Target, a DUF4325 domain-containing protein from Methanobrevibacter: MSEYEIILEDAYSKKLGMGPTAKKIFQEINNRPRAILNFKNIEFMSRSFAQEYVFQKHNCNTKITEVNMSESIKQLLNIVSEDFEKTCLR

Starting nanobody, numbered sequentially along the chain: QVQLVETGGGLVQPGGSLRLSCAASGFRFNSRPMGWARQVPGKGLEWVSYIGSNGDTSYQSSVKGRFTISRDNAKSTVYLQMNSLKPEDTAVYYCARGPPFNSPDLDLSDFKYWGQGTQVTVSS

Computed backbone of the complex, before any changes:
Amino acid sequence: MSEYEIILEDAYSKKLGMGPTAKKIFQEINNRPRAILNFKNIEFMSRSFAQEYVFQKHNCNTKITEVNMSESIKQLLNIVSEDFEKTCLR
Amino acid sequence: QVQLVETGGGLVQPGGSLRLSCAASGFRFNSRPMGWARQVPGKGLEWVSYIGSNGDTSYQSSVKGRFTISRDNAKSTVYLQMNSLKPEDTAVYYCARGPPFNSPDLDLSDFKYWGQGTQVTVSS
Repeated sequence: MSEYEIILEDAYSKKLGMGPTAKKIFQEINNRPRAILNFKNIEFMSRSFAQEYVFQKHNCNTKITEVNMSESIKQLLNIVSEDFEKTCLR
Repeated sequence: QVQLVETGGGLVQPGGSLRLSCAASGFRFNSRPMGWARQVPGKGLEWVSYIGSNGDTSYQSSVKGRFTISRDNAKSTVYLQMNSLKPEDTAVYYCARGPPFNSPDLDLSDFKYWGQGTQVTVSS
């Protein structure tokens, strides 16, 4: 019912290169109970984007579902999330 | 370090029930999807059930309606309630910690951390 979907390629780019872009995504979904972030056709995610994404997701009350992520995107988010948990959530 | 410890396996007659538990430690449990997989004798590892950090659940078709996955974030524990058990459910059941995202697209290769397993035997 309250599901809100952002198709990241359509809203931004096939290449997610900048931390401020991650912040903007979370500003779009702020105050919604649930959101779907659709990574269809996303070819690249920079480390700076990934770091900001993980930070913003940690501080976000929206229940997020990520769909259509490539293996490379999944791997980067795994690495960045592990680092975040080690350094920022102790 | 990540630790996952399964308990609750055993011998049960067809039609019976068991409740598996997986105690988790060494990571931020609340932010991680969790799952159950099983190693059936003579077959490879197969997916059983998934529960997201957001509470969404998914089940293999052969167990849907009979098995229920749940989580207790306060106890850092994931459960698998197994009802109407059949001989073909006989397997070692493994708890797994998922990647840091909630997706219906996850498969076994996305789960990197596994428990030691607990044996479930369904036999008269």

All structures and binding outcomes below were predicted from modelled interfaces, not measured.

## Variant 1

The binder was altered by Asp56Asn/Pro100Leu, and its predicted grip on the target loosened. In the starting design, the first parent, CDR2 Asp56 formed a salt bridge with target Arg34. CDR3 Pro100 rested against target Asn78 and Ser81, its backbone hydrogen-bonded to Lys57. The variant lacked both the charge and the rigid ring and could not be placed reliably, so either loss may have mattered.

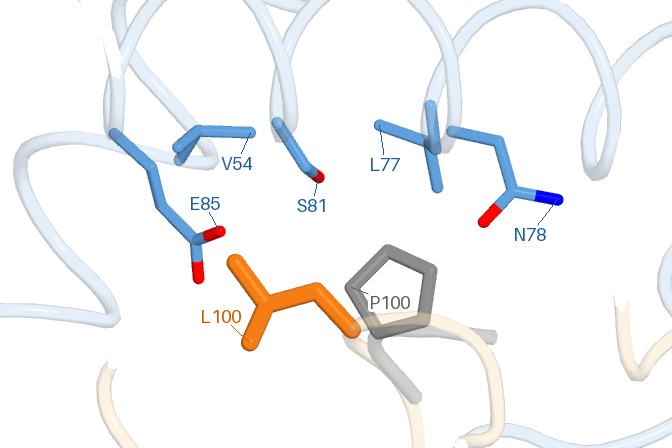
Pro100Leu near target Leu77, Asn78 and Ser81, with the old side chain gray, the new one orange and target residues blue. Each close-up shows one of several predicted models, with close polar atoms joined by dashes; the discussion ignores those that don't recur across predictions.

## Variant 2

The Ser31Thr/Phe101Asp variant was predicted to bind more weakly than the parent. CDR1 Ser31 had only grazed target Glu85, whereas CDR3 Phe101 had lain against target Glu66, Met69 and Lys74. No dependable complex emerged. Replacing an aromatic ring with a carboxylate beside a glutamate seemed the likelier cause, although the changes were not separated.

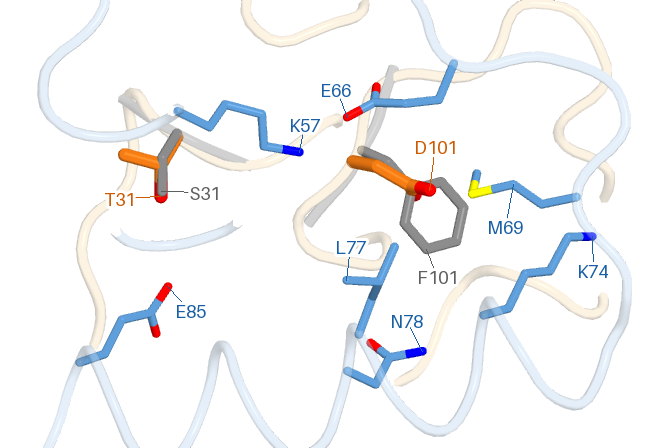
Ser31Thr/Phe101Asp overlaid on the parent's pose, with target Glu66, Met69, Lys74 and Glu85.

## Variant 3

Pro100Leu alone was likely a setback. Proline's contacts with target Lys57, Asn78 and Ser81 gave way to an uncertain binding position, even with binder Asp56 intact. Leucine is also nonpolar, which suggested that side-chain shape or loop conformation mattered beyond hydrophobicity.

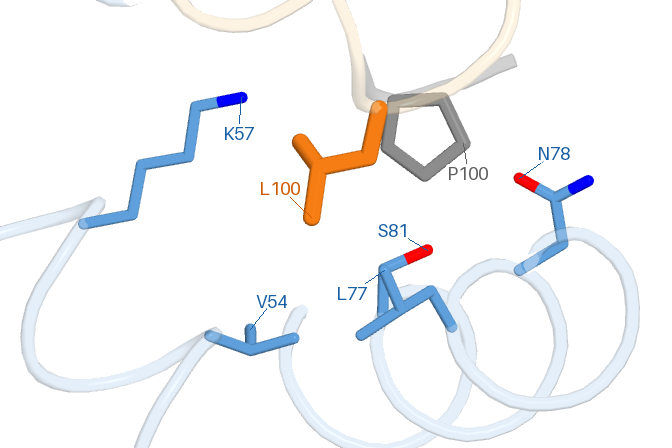
Pro100Leu with target Lys57, Asn78 and Ser81.

## Variant 4

Introducing Asp56Gly/Ser103Arg loosened the binder's modelled hold. Glycine could not preserve the salt bridge to target Arg34, and a long cation replaced the small CDR3 serine that had hydrogen-bonded to the backbone of target Glu66. Without a trustworthy model of the complex, neither change could be singled out.

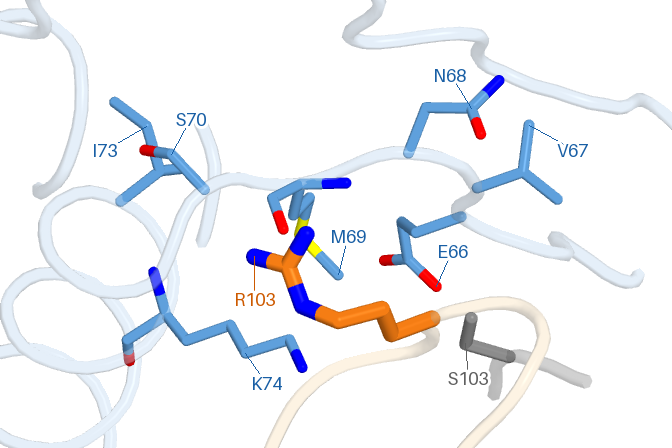
Ser103Arg superimposed on the parent's pose, near target Glu66, Val67 and Asn68.

## Variant 5

The Phe101Arg/Pro104His variant was computed to be a weaker binder than the parent. Phe101 had packed against target Glu66, Met69 and Lys74, and Pro104 against target Val67. Making both CDR3 side chains more polar may have undermined that packing, but the variant had no well-defined placement to confirm this.

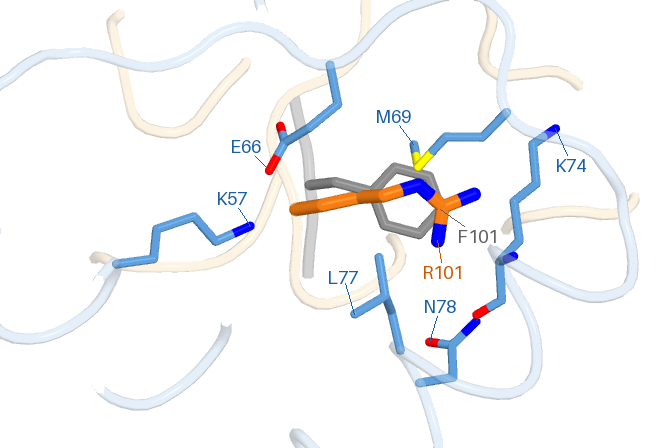
Phe101Arg overlaid on the parent's pose, with target Glu66, Met69 and Lys74.

## Variant 6

Arg28His was likely a large improvement, and the variant became the parent. In CDR1, arginine had hydrogen-bonded to target His58 and packed against His58 and Leu89. Histidine instead lay against target Glu85 and Leu89. Elsewhere, binder Asn54 and Asn102 lost hydrogen bonds to target Thr65 and the Ile64 backbone, respectively. A compact, largely neutral side chain may have suited this helical surface, though the contacts did not explain the size of the gain.

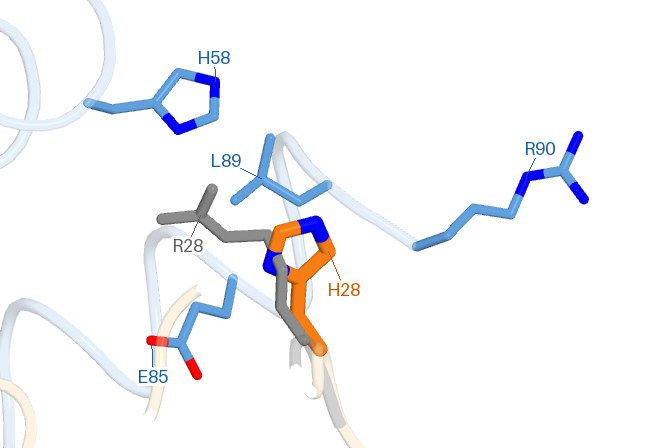
Arg28His with target His58, Glu85 and Leu89.

## Variant 7

The binder was altered by His28Arg/Pro100Trp, and its predicted grip loosened greatly. The changes removed the histidine adjoining target Glu85 and Leu89 and the proline adjoining target Asn78 and Ser81, leaving no credible bound arrangement. Because His28Arg reversed a large gain, the cost of tryptophan itself remained unknown.

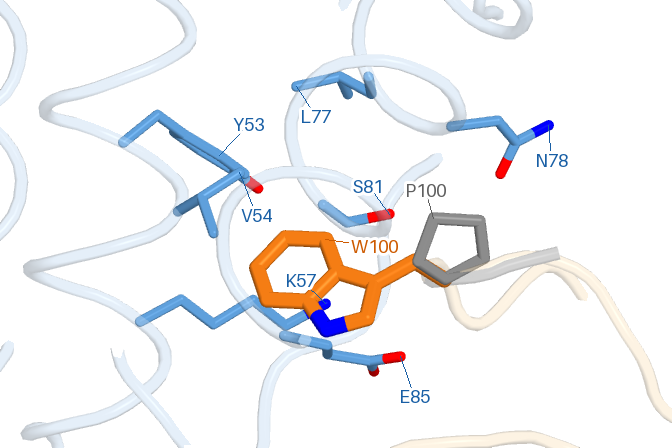
Pro100Trp with target Val54, Lys57, Asn78 and Ser81.

## Variant 8

The Ser31Lys/Phe101Glu variant was expected to bind far more weakly than the parent. Ser31 had merely brushed target Glu85 and Leu89, while Phe101 had supplied packing against target Glu66, Met69 and Lys74. As with aspartate, an acid at binder position 101 accompanied an unresolved complex. Lost packing and repulsion from target Glu66 were plausible causes, although the new lysine may have contributed.

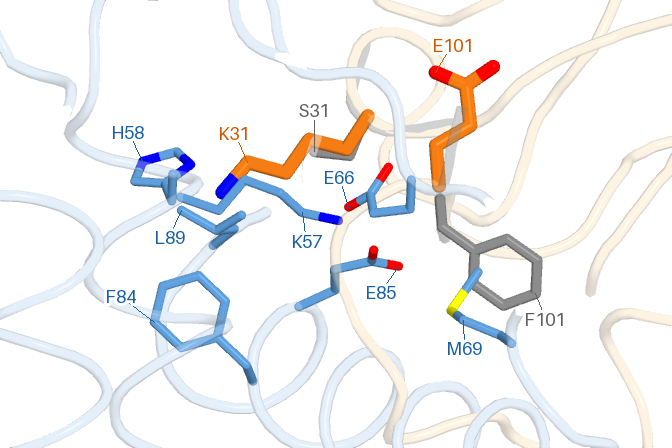
Ser31Lys/Phe101Glu superimposed on the parent's pose, with target Glu66, Met69, Glu85 and Leu89.

## Variant 9

Pro100Thr/Phe101Trp was likely a setback. Thr100 kept the backbone bond to target Lys57 and both touched and hydrogen-bonded to Ser81, but lacked proline's contact with Asn78. Trp101 retained phenylalanine's partners and also reached target Leu77 and Asn78. Binder Asp105 lost its hydrogen bond to the backbone of target Asn68. The added contacts apparently did not offset the losses.

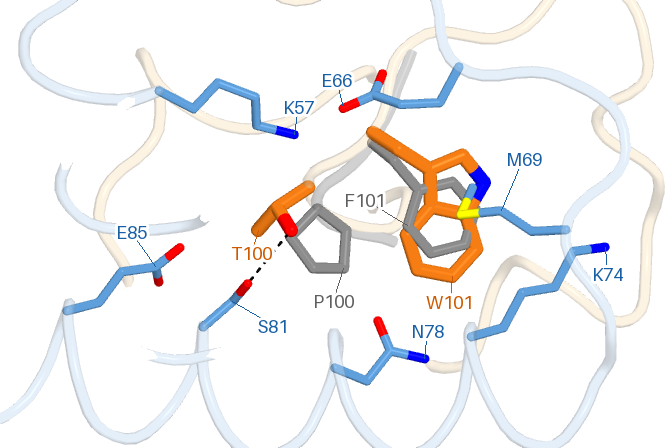
Pro100Thr/Phe101Trp with target Lys57, Met69, Lys74, Asn78 and Ser81.

## Variant 10

Introducing Phe101Trp alone tightened the predicted grip, and the change was carried forward. The larger ring kept contact with target Glu66, Met69 and Lys74 and extended to helical Leu77 and Asn78, probably burying more surface. The bond from binder Asp105 to target Asn68 was again lost, so it appeared dispensable. The comparison pointed to Pro100Thr as the liability in the preceding variant.

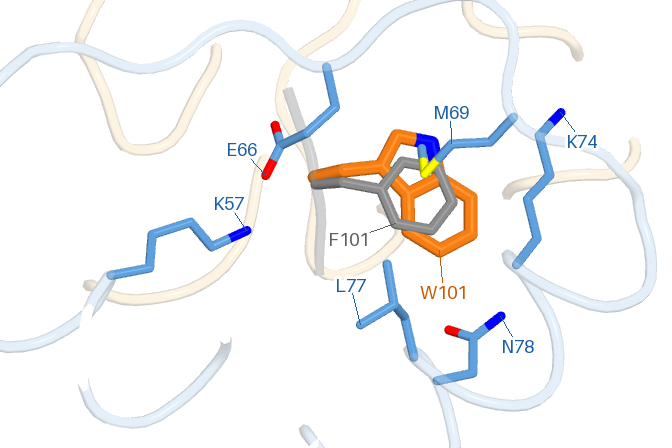
Phe101Trp with target Glu66, Met69, Lys74, Leu77 and Asn78.

## Variant 11

The Arg97Leu variant was predicted to be a far weaker binder than the parent. Arg97, at the base of CDR3, had formed a salt bridge with target Glu82, which uncharged leucine could not replace. The binder no longer docked convincingly, suggesting that this charge pair helped anchor it to the helix.

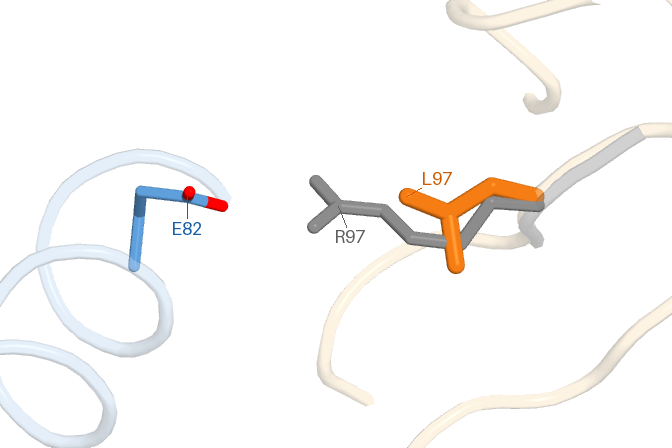
Arg97Leu overlaid on the parent's pose, beside target Glu82.

## Variant 12

Pro100Ser was likely a step backward. Serine preserved the backbone bond to target Lys57 and hydrogen-bonded to Ser81, but gave up proline's packing against Asn78 and Ser81. As with threonine, a new polar bond seemed poor compensation for the fit of the ring.

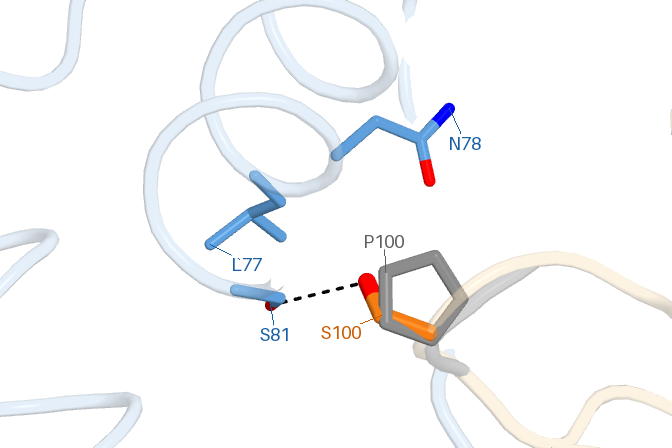
Pro100Ser with target Leu77, Asn78 and Ser81.

## Variant 13

The binder was altered by Arg32Tyr, and its modelled hold loosened sharply. CDR1 Arg32 had formed salt bridges with target Glu82 and Glu85, whereas the tyrosine variant found no reliable position. Tyrosine can donate a hydrogen bond but lacks the positive charge that this acidic patch appeared to require.

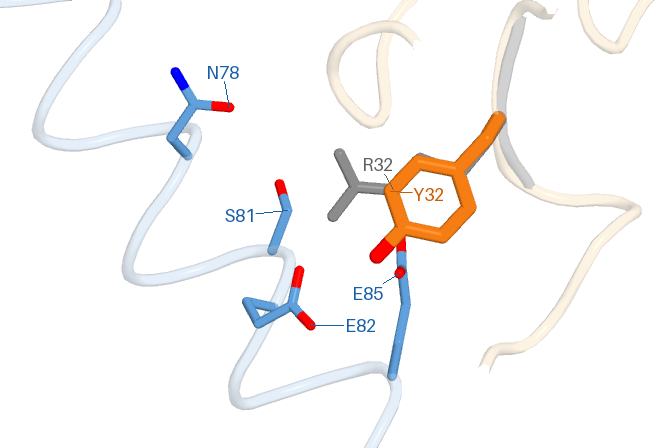
Arg32Tyr superimposed on the parent's pose, with target Ser81, Glu82 and Glu85.

## Variant 14

The Arg32Lys variant was computed to bind more weakly than the parent. Lysine kept the salt bridge to target Glu85 but lost the one to Glu82, while binder Asn54 and Asn102 regained their bonds to target Thr65 and Ile64. The penalty was smaller than for tyrosine, suggesting that charge did part of the work and arginine's broad guanidinium group was better able to span both acids.

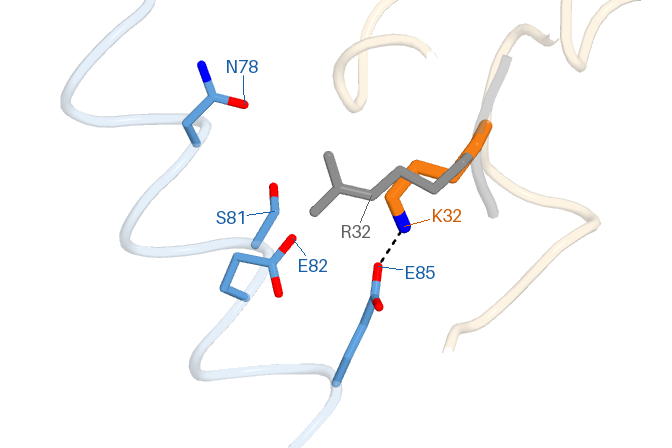
Arg32Lys with target Ser81, Glu82 and Glu85.

## Variant 15

His28Ile/Arg32Tyr was likely a major setback. In the parent, His28 touched target Leu89 and Arg32 paired with target Glu82 and Glu85, but the variant's contacts could not be assigned with confidence. Arg32Tyr had already carried a large penalty alone, so the result said little about isoleucine.

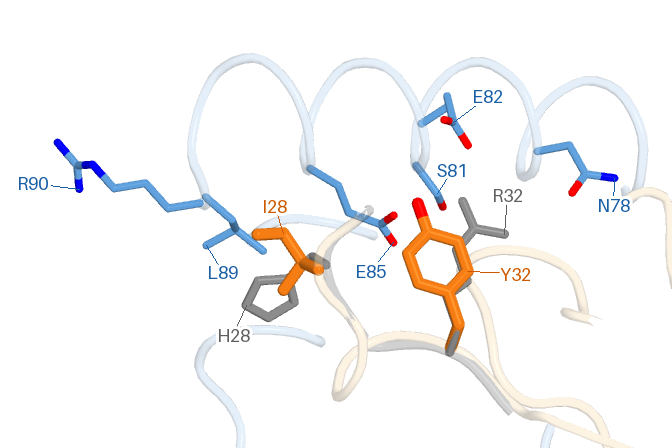
His28Ile/Arg32Tyr overlaid on the parent's pose, with target Glu82, Glu85 and Leu89.

## Variant 16

Introducing His28Ile/Asp107Arg tightened the predicted grip, and both changes were kept. Where histidine had touched target Leu89, Ile28 nestled against target His58, Phe84, Glu85 and Cys88 and hydrogen-bonded to Glu85 through its own backbone. CDR3 position 107 made no persistent target contact before or after.

Binder Arg97 gained a salt bridge to target Glu85, and binder Asn54 and Asn102 recovered their bonds to target Thr65 and Ile64. Binder Ser103 and Asp110 lost their links to target Glu66 and Lys74, respectively. Broader nonpolar packing by isoleucine was a plausible explanation, but an indirect effect of the charge reversal could not be excluded.

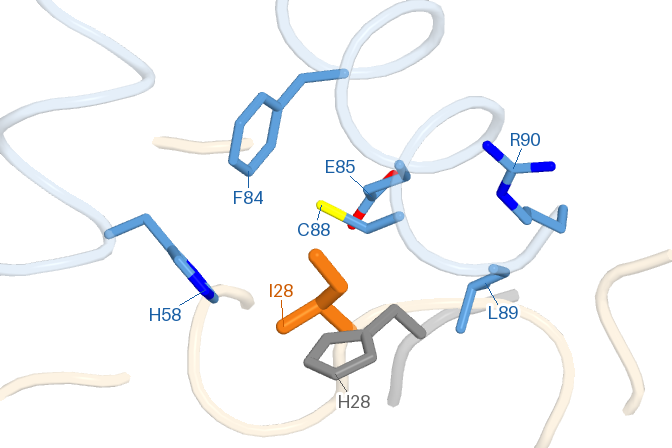
His28Ile with target His58, Phe84, Glu85 and Cys88.

## Variant 17

The Pro100Phe variant was about the same as the parent in predicted binding, and proline was retained. Phenylalanine kept the backbone bond to target Lys57 and packed against Val54, Lys57 and Ser81, leaving Asn78. Binder Ser31, Arg32 and Tyr113 gained hydrogen bonds to target His58, Ser81 and Glu82, respectively, but Arg32 lost its salt bridge to Glu82. These shifts may have cancelled out, and tolerance of phenylalanine argued against bulk alone as the reason for leucine's penalty.

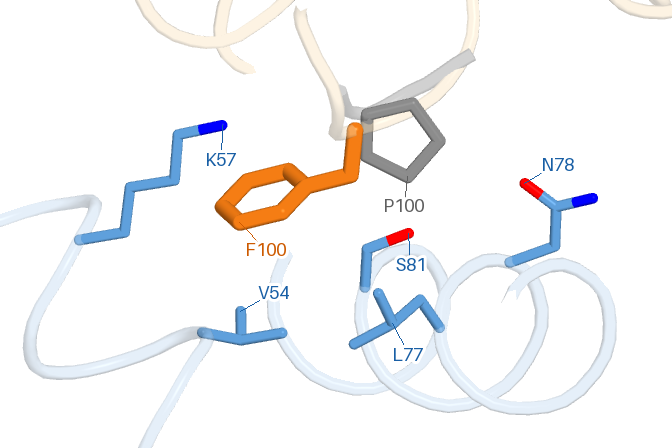
Pro100Phe with target Val54, Lys57, Asn78 and Ser81.

## Variant 18

Asn30Arg/Ser31Asn was likely an improvement, and the variant became the parent. In CDR1, Asn30 had made no lasting contact and Ser31 had only skimmed target Glu85. Arg30 now hydrogen-bonded to both the backbone and side chain of target His58, and Asn31 bonded to the same histidine. The longer polar side chains probably reached it more readily, although their separate contributions were unknown.

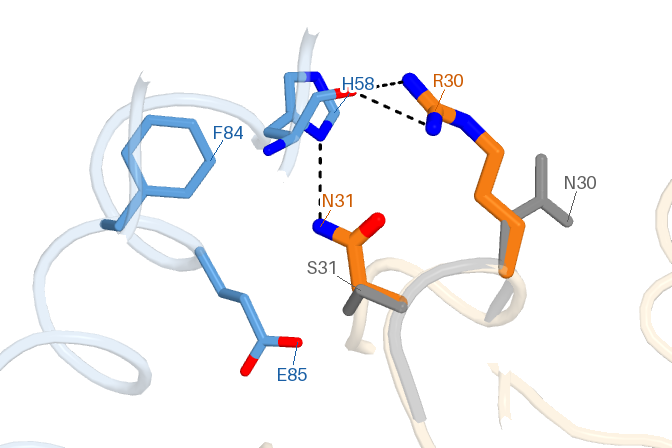
Asn30Arg/Ser31Asn with target His58, Phe84 and Glu85.

## Variant 19

The binder was altered by Asn54Arg, and its computed grip loosened. CDR2 Asn54 had lain against target Lys63 and hydrogen-bonded to Thr65 and the Ile64 backbone. Arginine touched target Asn61 and Lys63 and bonded instead to the backbones of Cys60 and Asn61. Binder Asp56 lost its salt bridge to target Arg34, and binder Asn102 its bond to target Ile64. The longer side chain may have disturbed the fit along this strand.

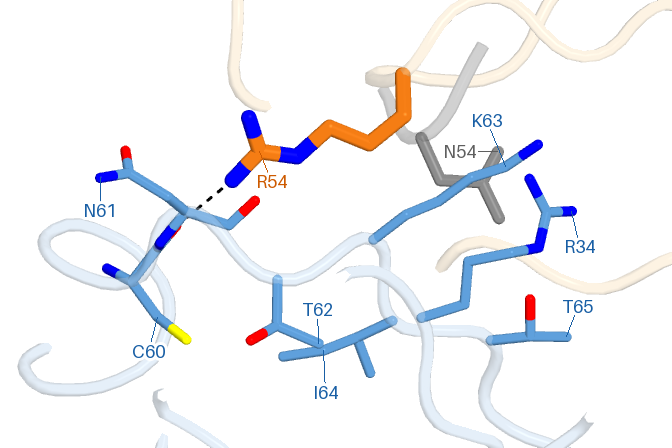
Asn54Arg with target Arg34, Cys60, Asn61, Lys63, Ile64 and Thr65.

## Final design and target preferences

The best design overall was variant 18, which carried Arg28Ile/Asn30Arg/Ser31Asn/Phe101Trp/Asp107Arg relative to the start. Its interface was modelled with confidence, and its predicted binding was far stronger than that of the starting nanobody.

Final sequence: QVQLVETGGGLVQPGGSLRLSCAASGFIFRNRPMGWARQVPGKGLEWVSYIGSNGDTSYQSSVKGRFTISRDNAKSTVYLQMNSLKPEDTAVYYCARGPPWNSPDLRLSDFKYWGQGTQVTVSS

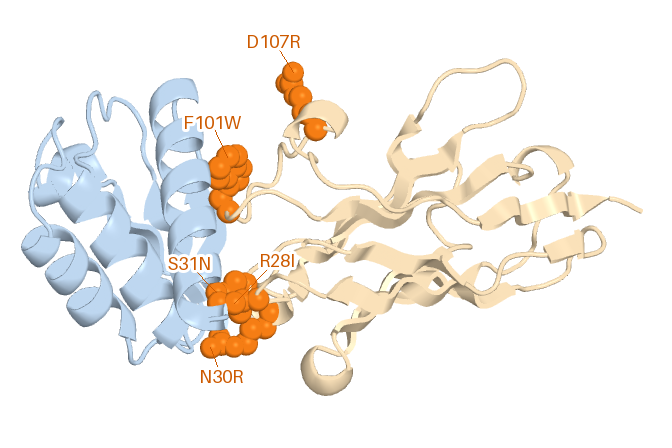
The final complex, with the target pale blue, the binder pale orange and side chains that differ from the start as orange spheres.

The predictions favored arginines at binder positions 32 and 97, facing target Glu82 and Glu85. Neutral replacements were very costly, and lysine at 32 was only a partial substitute. They also favored a large aromatic at 101, preferably tryptophan, against target Met69 and the helix bearing Lys74, Leu77 and Asn78. Every variant with a charge at 101 fared worse, though each carried another change. In CDR1, histidine was preferred to arginine at 28, and the best combination placed isoleucine there near target Phe84 and Cys88, with hydrogen-bonding side chains at 30 and 31 reaching target His58.

At binder position 100, the models favored proline or phenylalanine over leucine, serine or threonine. Along the target strand from Lys63 to Val67, they preferred asparagine to arginine at binder position 54, alongside hydrogen bonds from binder Asn102 and packing by Pro104. The pairing of binder Asp56 with target Arg34 also appeared worth preserving, although that position was never changed alone.